# Editing a nanobody against an Asp23/Gls24 family protein

The target was the Asp23/Gls24 family envelope stress response protein from *Metamycoplasma salivarium*.

Target sequence: MEIEKLNEILISTIKTIAGIVEIRTINDEKLIVEYVKNNKSVVNIKLGIVLLTNAYAKTIVEELHQQISYCLAKLNIKIKVLDVYIKGTR

Starting nanobody, numbered sequentially along the chain: QVQLVESGGGLVQAGGSLRLSCAASGSIDNILSMGWYRQAPGKQRELVAAITDSGAKLYADSVKGRFTISRDNAKNTVYLQMNSLKPGDTAVYYCNLEKLEDGDPEEYWGQGTQVTVSS

Predicted complex (target, then binder):
């Protein structure tokens, strides 16, 4: 699958999670996802999120991990790294 | 009852590194997350980094690229590798463990370890 399409699928999935108000890329990158070393069955995912005030970051990150893992499993893709950076609240 | 034992704090010069450890013991079934918070004088306690049961890692943006959390599940121990330390990282660092008890989330805290970064 083209990496840009995989990125769109992930963004759409993450946007459905209650408590997340914004999704950002990291370090001026255009995408949150990359394949590991020419292995199209394994990805690294790194993103920033902005949360609702009073949102529980740990619970949201666990839900995020579960939802994207389920989505990727249907594509026979596994997550090697999932790093989430809390950019703020609003 | 959960006990958290922190170690690895201390005094370090700016640009230096420290590695914090936190070992959990007691009733440590159904762990939801382990991680680190910090509190500087006059400020609120803030999340630094956490690792969830499924292995996702969560970081405050202020430590991005400098701190790395890891977990040894066999020892129920979480580590915080702190590189490129800045004076603004000076704080008491608290280990945190969240678990389910009878279906309800409960949090446990260590006593804290001081990290002081001199310029």
């Amino acid at each position: 699958m083209e990496i840009e399409k995989l990125n769109e699928i992930l963004i759409s999935t993450i946007k459905t999670i209650a408590g997340i108000v914004e999704i950002r890329t990291i370090n001026d990158e255009k995408l949150i996802v990359e394949y590991v070393k020419n292995n199209k069955s394994v990805v690294n995912i790194k993103l920033g999120i902005v949360l609702l005030t009073n949102a529980y970051a740990k619970t949201i990150v666990e839900e995020l991990h579960q939802q994207i893992s389920y989505c990727l499993a249907k594509l026979n893709i596994k997550i090697k790294v999932l790093d989430v950076y809390i950019k703020g609240t609003r | 009852q959960v006990q958290l034992v922190e170690s690895g704090g201390g005094l370090v010069q700016a640009g230096g590194s420290l590695r914090l450890s936190c070992a959990a013991s007691g009733s440590i079934d159904n762990i939801l997350s382990m991680g680190w918070y910090r509190q500087a004088p006059g400020k609120q306690r803030e999340l630094v980094a956490a690792i969830t049961d499924s292995g996702a890692k969560l970081y405050a943006d202020s430590v991005k690229g400098r701190f790395t959390i890891s977990r040894d599940n066999a020892k129920n121990t979480v580590y915080l590798q702190m590189n490129s330390l800045k004076p603004g990282d000076t704080a008491v660092y608290y280990c945190n463990l969240e678990k389910l008890e009878d279906g309800d989330p409960e949090e446990y805290w260590g006593q804290g370890t001081q990290v002081t970064v001199s310029s």

All structures and outcomes described here were computed rather than measured, and real binding may differ from these predictions.

## 1. I28L

The CDR1 edit I28L came out about level with the starting design in the prediction. Neither isoleucine nor leucine kept steady contact with the target, so this exchange of similar hydrophobic residues probably had little to influence. The starting design remained the current lead.

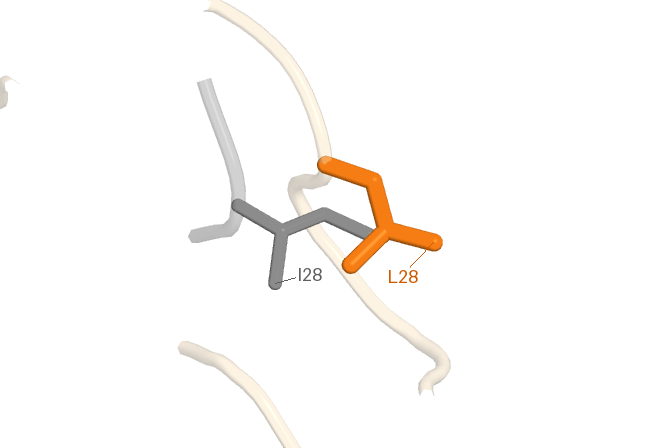
I28L, with no target residue near enough to draw; close-ups show the old side chain in gray, the new one in orange and target residues in blue. Throughout, dashed lines are the polar contacts of just the one model drawn; the text follows the consensus of the predictions, so the two can differ.

## 2. A56F

With A56F in CDR2, the candidate fell far behind. The alanine had nestled against target H65 and L82, whereas the phenylalanine variant could not be placed reliably. A site suited to a methyl group probably lacked room for an aromatic ring.

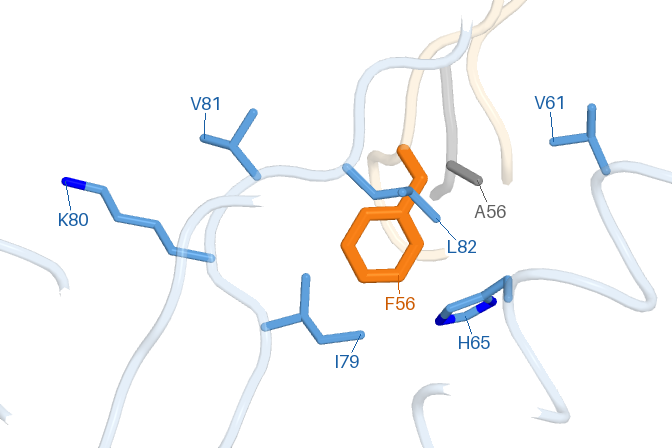
A56F with target V61, H65, V81 and L82.

## 3. S54K/K57W/Y59W

The CDR2 combination S54K/K57W/Y59W came out far behind the current lead. Binder S54 had hydrogen-bonded to target E62 and H65; lysine merely rested against E62. Both tryptophans preserved the backbone hydrogen bonds to the target strand at L82, V84 and I86, and W59 still lay against target Y85. Losing the serine's bonds was a plausible cost, but the edits could not be judged separately.

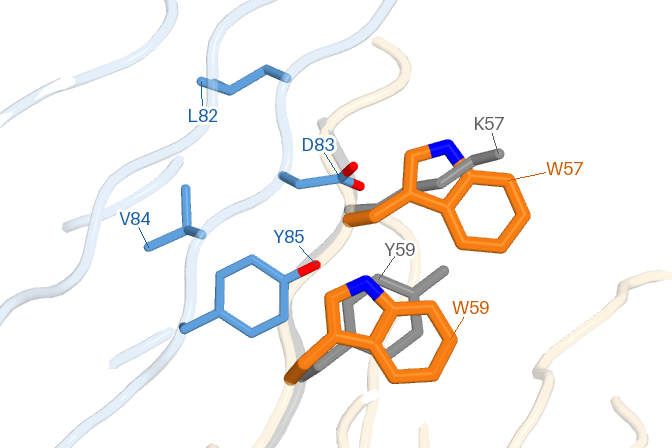
Y59W and K57W beside target L82, D83, V84 and Y85.

## 4. L58Y

L58Y, also in CDR2, put the candidate far behind. The leucine had fitted among A57, K58 and V61 of the target helix and I86 of its strand. With tyrosine, the prediction found no dependable binding arrangement, suggesting that this largely nonpolar site could not accommodate a long, rigid, hydroxyl-tipped side chain.

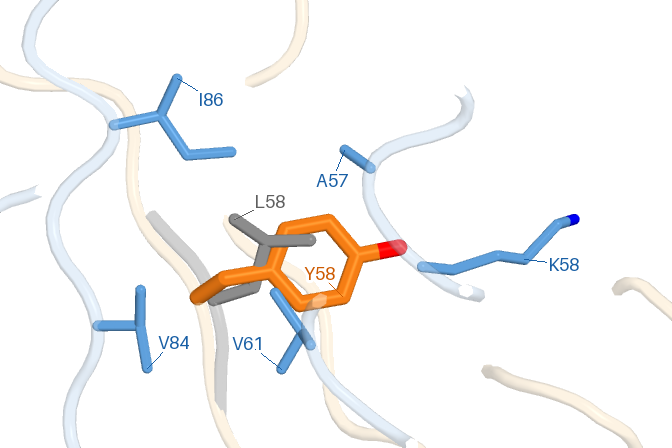
L58Y among target A57, K58, V61, V84 and I86.

## 5. T52N

The CDR2 edit T52N made little difference and was not kept. Asparagine preserved threonine's hydrogen bond to target E62, though not its packing there. Binder S54 lost its bond to E62 and binder A56 its contact with target H65, while binder L58 gained contact with target V84. These shifts may have roughly cancelled.

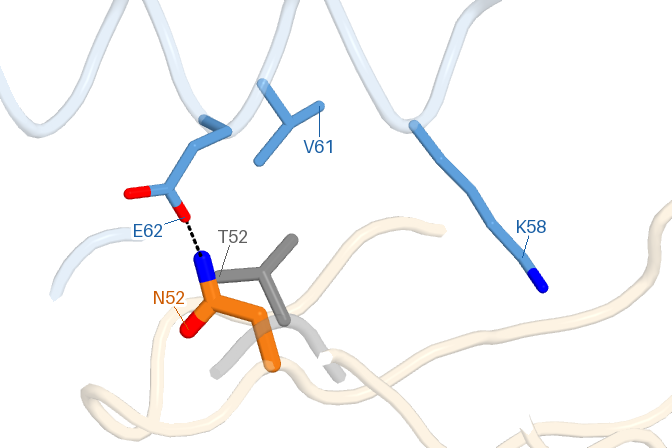
T52N near target K58, V61 and E62.

## 6. P105K

P105K in CDR3 came out ahead in the prediction and became the current lead. The proline had made no steady target contact, and the lysine only grazed target Y56 and T59. Binder E98, however, now packed against Y56. The benefit may therefore have been indirect: removing proline's backbone constraint could have let the loop settle differently.

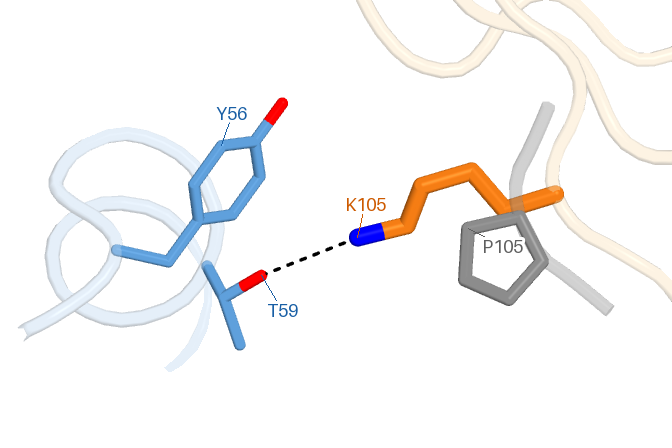
P105K near target Y56 and T59.

## 7. L58E

The L58E candidate finished far behind the new lead. Leucine's packing between the target helix and strand gave way to an uncertain placement of the binder. Although target K58 offered an opposite charge nearby, burying a carboxylate beside target V61 and I86 probably cost more than any attraction could repay.

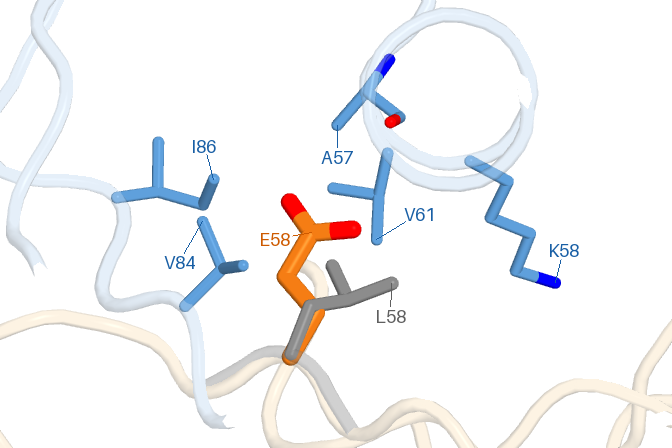
L58E, laid onto the earlier design's pose, with target A57, K58, V61 and I86.

## 8. Y59D

Y59D in CDR2 left the candidate far behind. Aspartate kept the backbone bonds to target V84 and I86 and still touched Y85, but binder S54 lost its bond to target H65, and framework K64 its contact with target I26. Backbone pairing was apparently not enough: a small, charged side chain probably covered Y85 less well than a ring.

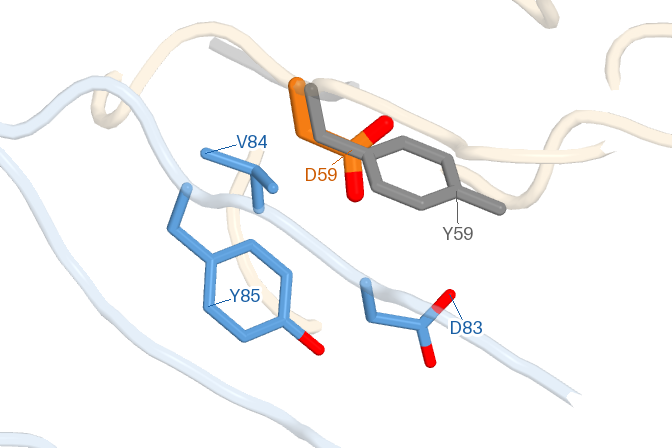
Y59D beside target D83, V84 and Y85.

## 9. E98A

The CDR3 edit E98A came out behind. In the current lead, this glutamate formed a salt bridge with target K58 and met target Y56 through both packing and a hydrogen bond. Alanine only brushed K58. Binder A50 gained packing on K58 as binder Y37 lost it, but the missing carboxylate was the likelier cause.

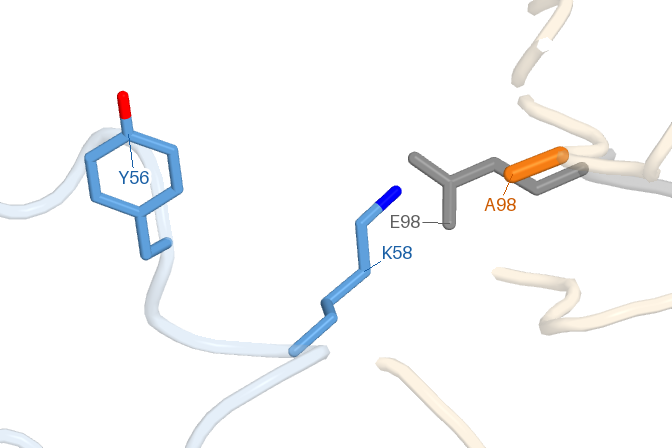
E98A with target Y56 and K58.

## 10. T52F/L58W/Y59G

Combining T52F/L58W/Y59G in CDR2 sent the candidate far behind, with no trustworthy placement on the target. The edits removed a hydrogen-bond partner for target E62, enlarged the residue facing V61 and I86, and deleted the ring beside Y85. Any of these could have done harm, and their shares remained unknown.

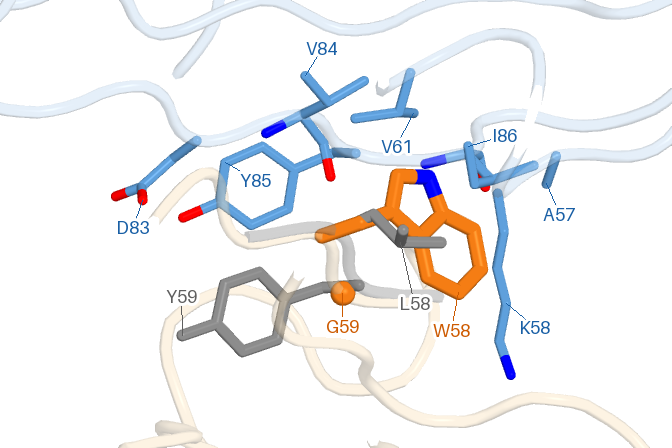
L58W and Y59G, laid onto the earlier design's pose, with target K58, V61, Y85 and I86.

## 11. S54P/L58F/N96Y

S54P/L58F/N96Y trailed the current lead by a wide margin. Binder S54 had bonded to target E62 and H65, L58 had filled the nonpolar site, and N96 in CDR3 had bonded to target K58. The new complex was too uncertain to assign contacts. A ring at binder position 58 echoed L58Y, although the lost polar groups could also have been responsible.

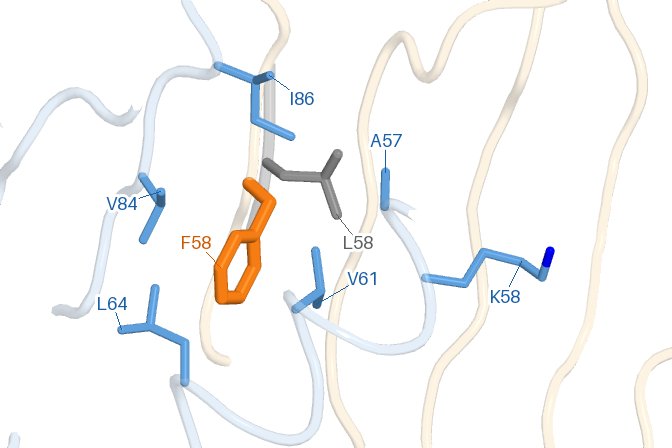
L58F among target A57, K58, V61, L64, V84 and I86.

## 12. K57E/L58I/Y59F

K57E/L58I/Y59F finished about even with the current lead and was not carried forward. Isoleucine kept leucine's contacts with target K58, V61 and I86, though not A57. Phenylalanine still lay against target Y85, suggesting that the tyrosine hydroxyl was dispensable. Glutamate retained the backbone pairing but brought a like charge near target D83; any penalty may have been masked by the other edits.

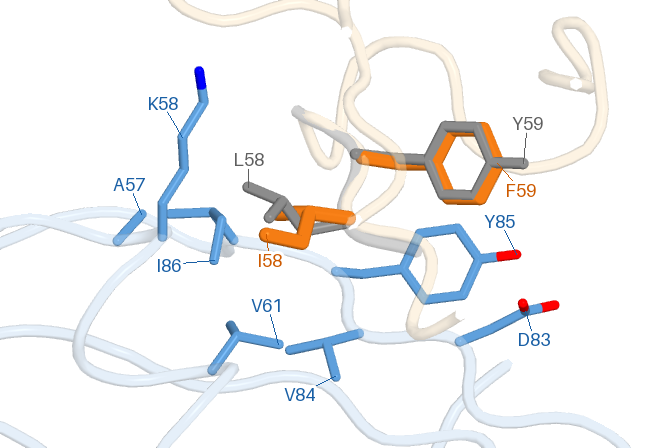
L58I and Y59F with target K58, V61, Y85 and I86.

## 13. A56M

The prediction placed A56M behind. Methionine kept alanine's contacts with target H65 and L82 and also reached V61. However, binder T52 and S54 lost hydrogen bonds to target E62, as did framework Y37 to target K58. The added bulk seemed to buy packing by displacing polar partners.

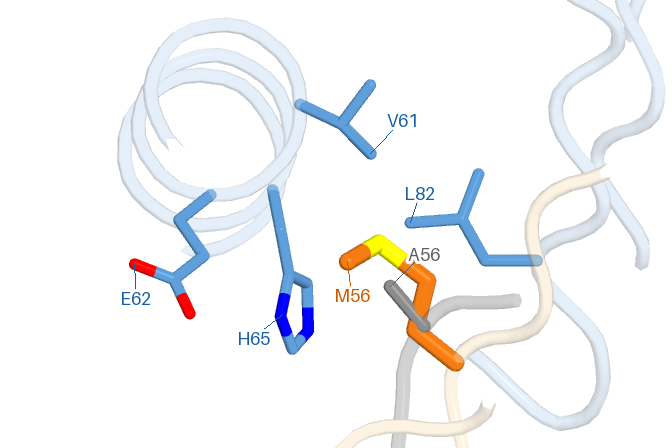
A56M with target V61, E62, H65 and L82.

## 14. E107W

With E107W in CDR3, the candidate came out far behind. The glutamate, paired with target K58 in the starting design, only skimmed target Y56 in the current lead. Tryptophan packed against Y56, but binder E98 lost its salt bridge to K58, and binder K64 its contact with target I26. As with E98A, disturbing that bridge was a likely cost.

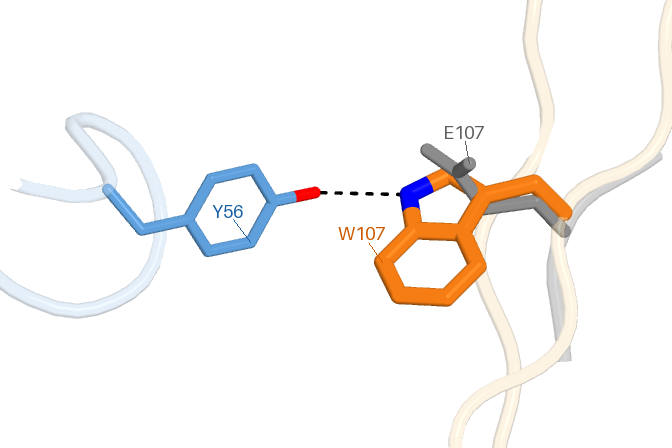
E107W beside target Y56.

## 15. D53K

The CDR2 edit D53K moved the candidate ahead and joined P105K in the current lead. Aspartate had lacked steady target contact, and lysine made only slight contact with target E62. Binder T52 gained packing on target V61 and E62, and binder A50 on target K58, although S54 lost its bond to target H65. Reversing a negative charge near E62 may have let the loop sit closer.

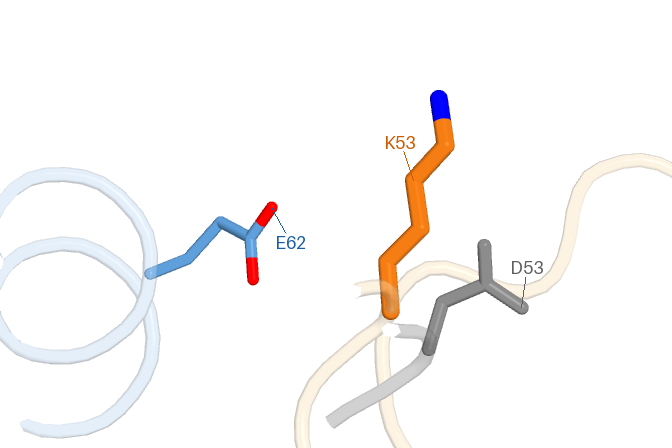
D53K near target E62.

## 16. S54I

S54I fell behind in the prediction. Serine had held target E62 through both backbone and side-chain hydrogen bonds; isoleucine kept only the packing against target H65. Binder T52 also lost its packing on V61 and E62. This polar stretch of the target helix appeared to prefer a small hydrogen-bond donor.

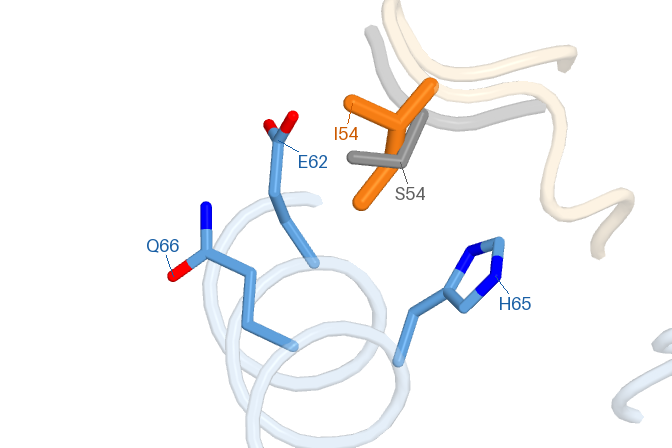
S54I with target E62, H65 and Q66.

## 17. D29P/A56G/K57R

D29P/A56G/K57R came out ahead, and all three edits were kept. Arginine preserved the backbone pairing and added a salt bridge to target D83. Glycine touched target V61, H65 and L82 only lightly, while CDR1 position 29 still made no steady contact. Binder K53 and S54 gained backbone hydrogen bonds to target E62 and H65, respectively, and binder Y59 gained packing on D83, although framework D61 lost its backbone bond to target I86. The salt bridge and a more flexible CDR2 were plausible contributors, but no edit was tested alone.

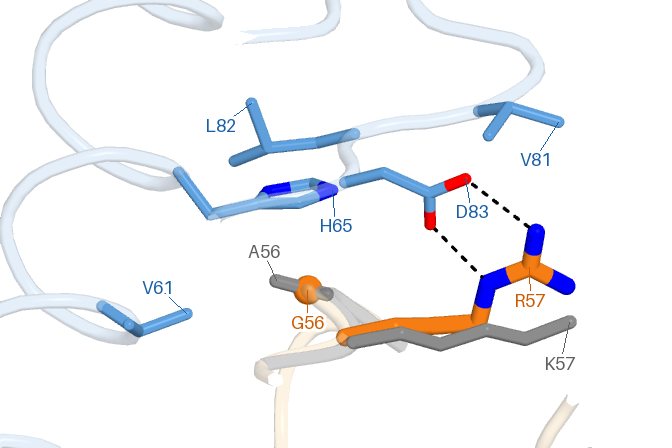
K57R and A56G with target V61, H65, L82 and D83.

## What the predictions favored

The best design carried D29P/D53K/A56G/K57R/P105K and came out far ahead of the starting nanobody, with a confidently predicted interface.

Final sequence: QVQLVESGGGLVQAGGSLRLSCAASGSIPNILSMGWYRQAPGKQRELVAAITKSGGRLYADSVKGRFTISRDNAKNTVYLQMNSLKPGDTAVYYCNLEKLEDGDKEEYWGQGTQVTVSS

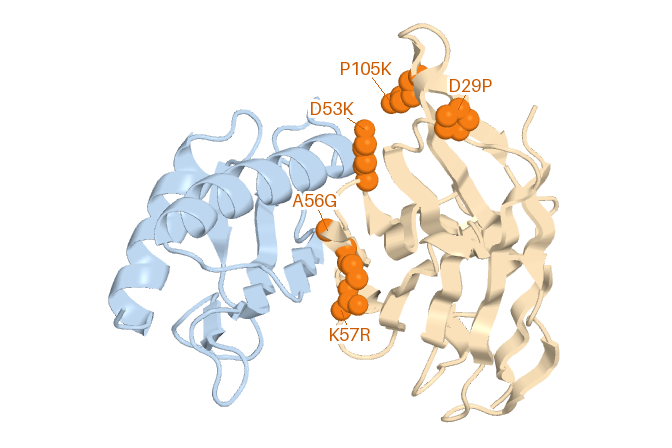
The final complex, with the target in pale blue, the binder in pale orange and side chains that differ from the start as orange spheres.

CDR2 carried most of the modelled interface, pairing its backbone at positions 57 and 59 with the target strand from L82 to I86. The predictions favored a branched aliphatic residue at binder position 58, leucine or perhaps isoleucine, and tyrosine or perhaps phenylalanine at 59, against target Y85. Arginine at 57 complemented target D83, though it was tried only in combination.

Facing target E62 and H65, the preferred binder had compact hydrogen-bonding residues at 52 and 54, lysine rather than aspartate at 53, and a very small residue at 56. Target K58 was held by binder Y37, N96 and an acidic E98, with lysine favored over proline at 105. Framework D61 added a salt bridge to target K87, and K64 rested against target I26 and Y85.

The predictions argued against bulk at binder position 56, rings or negative charge at 58, aspartate at 59, isoleucine at 54, alanine at 98 and tryptophan at 107. Extra hydrophobic contact did not pay when it came at the expense of the polar bonds to target K58 and E62.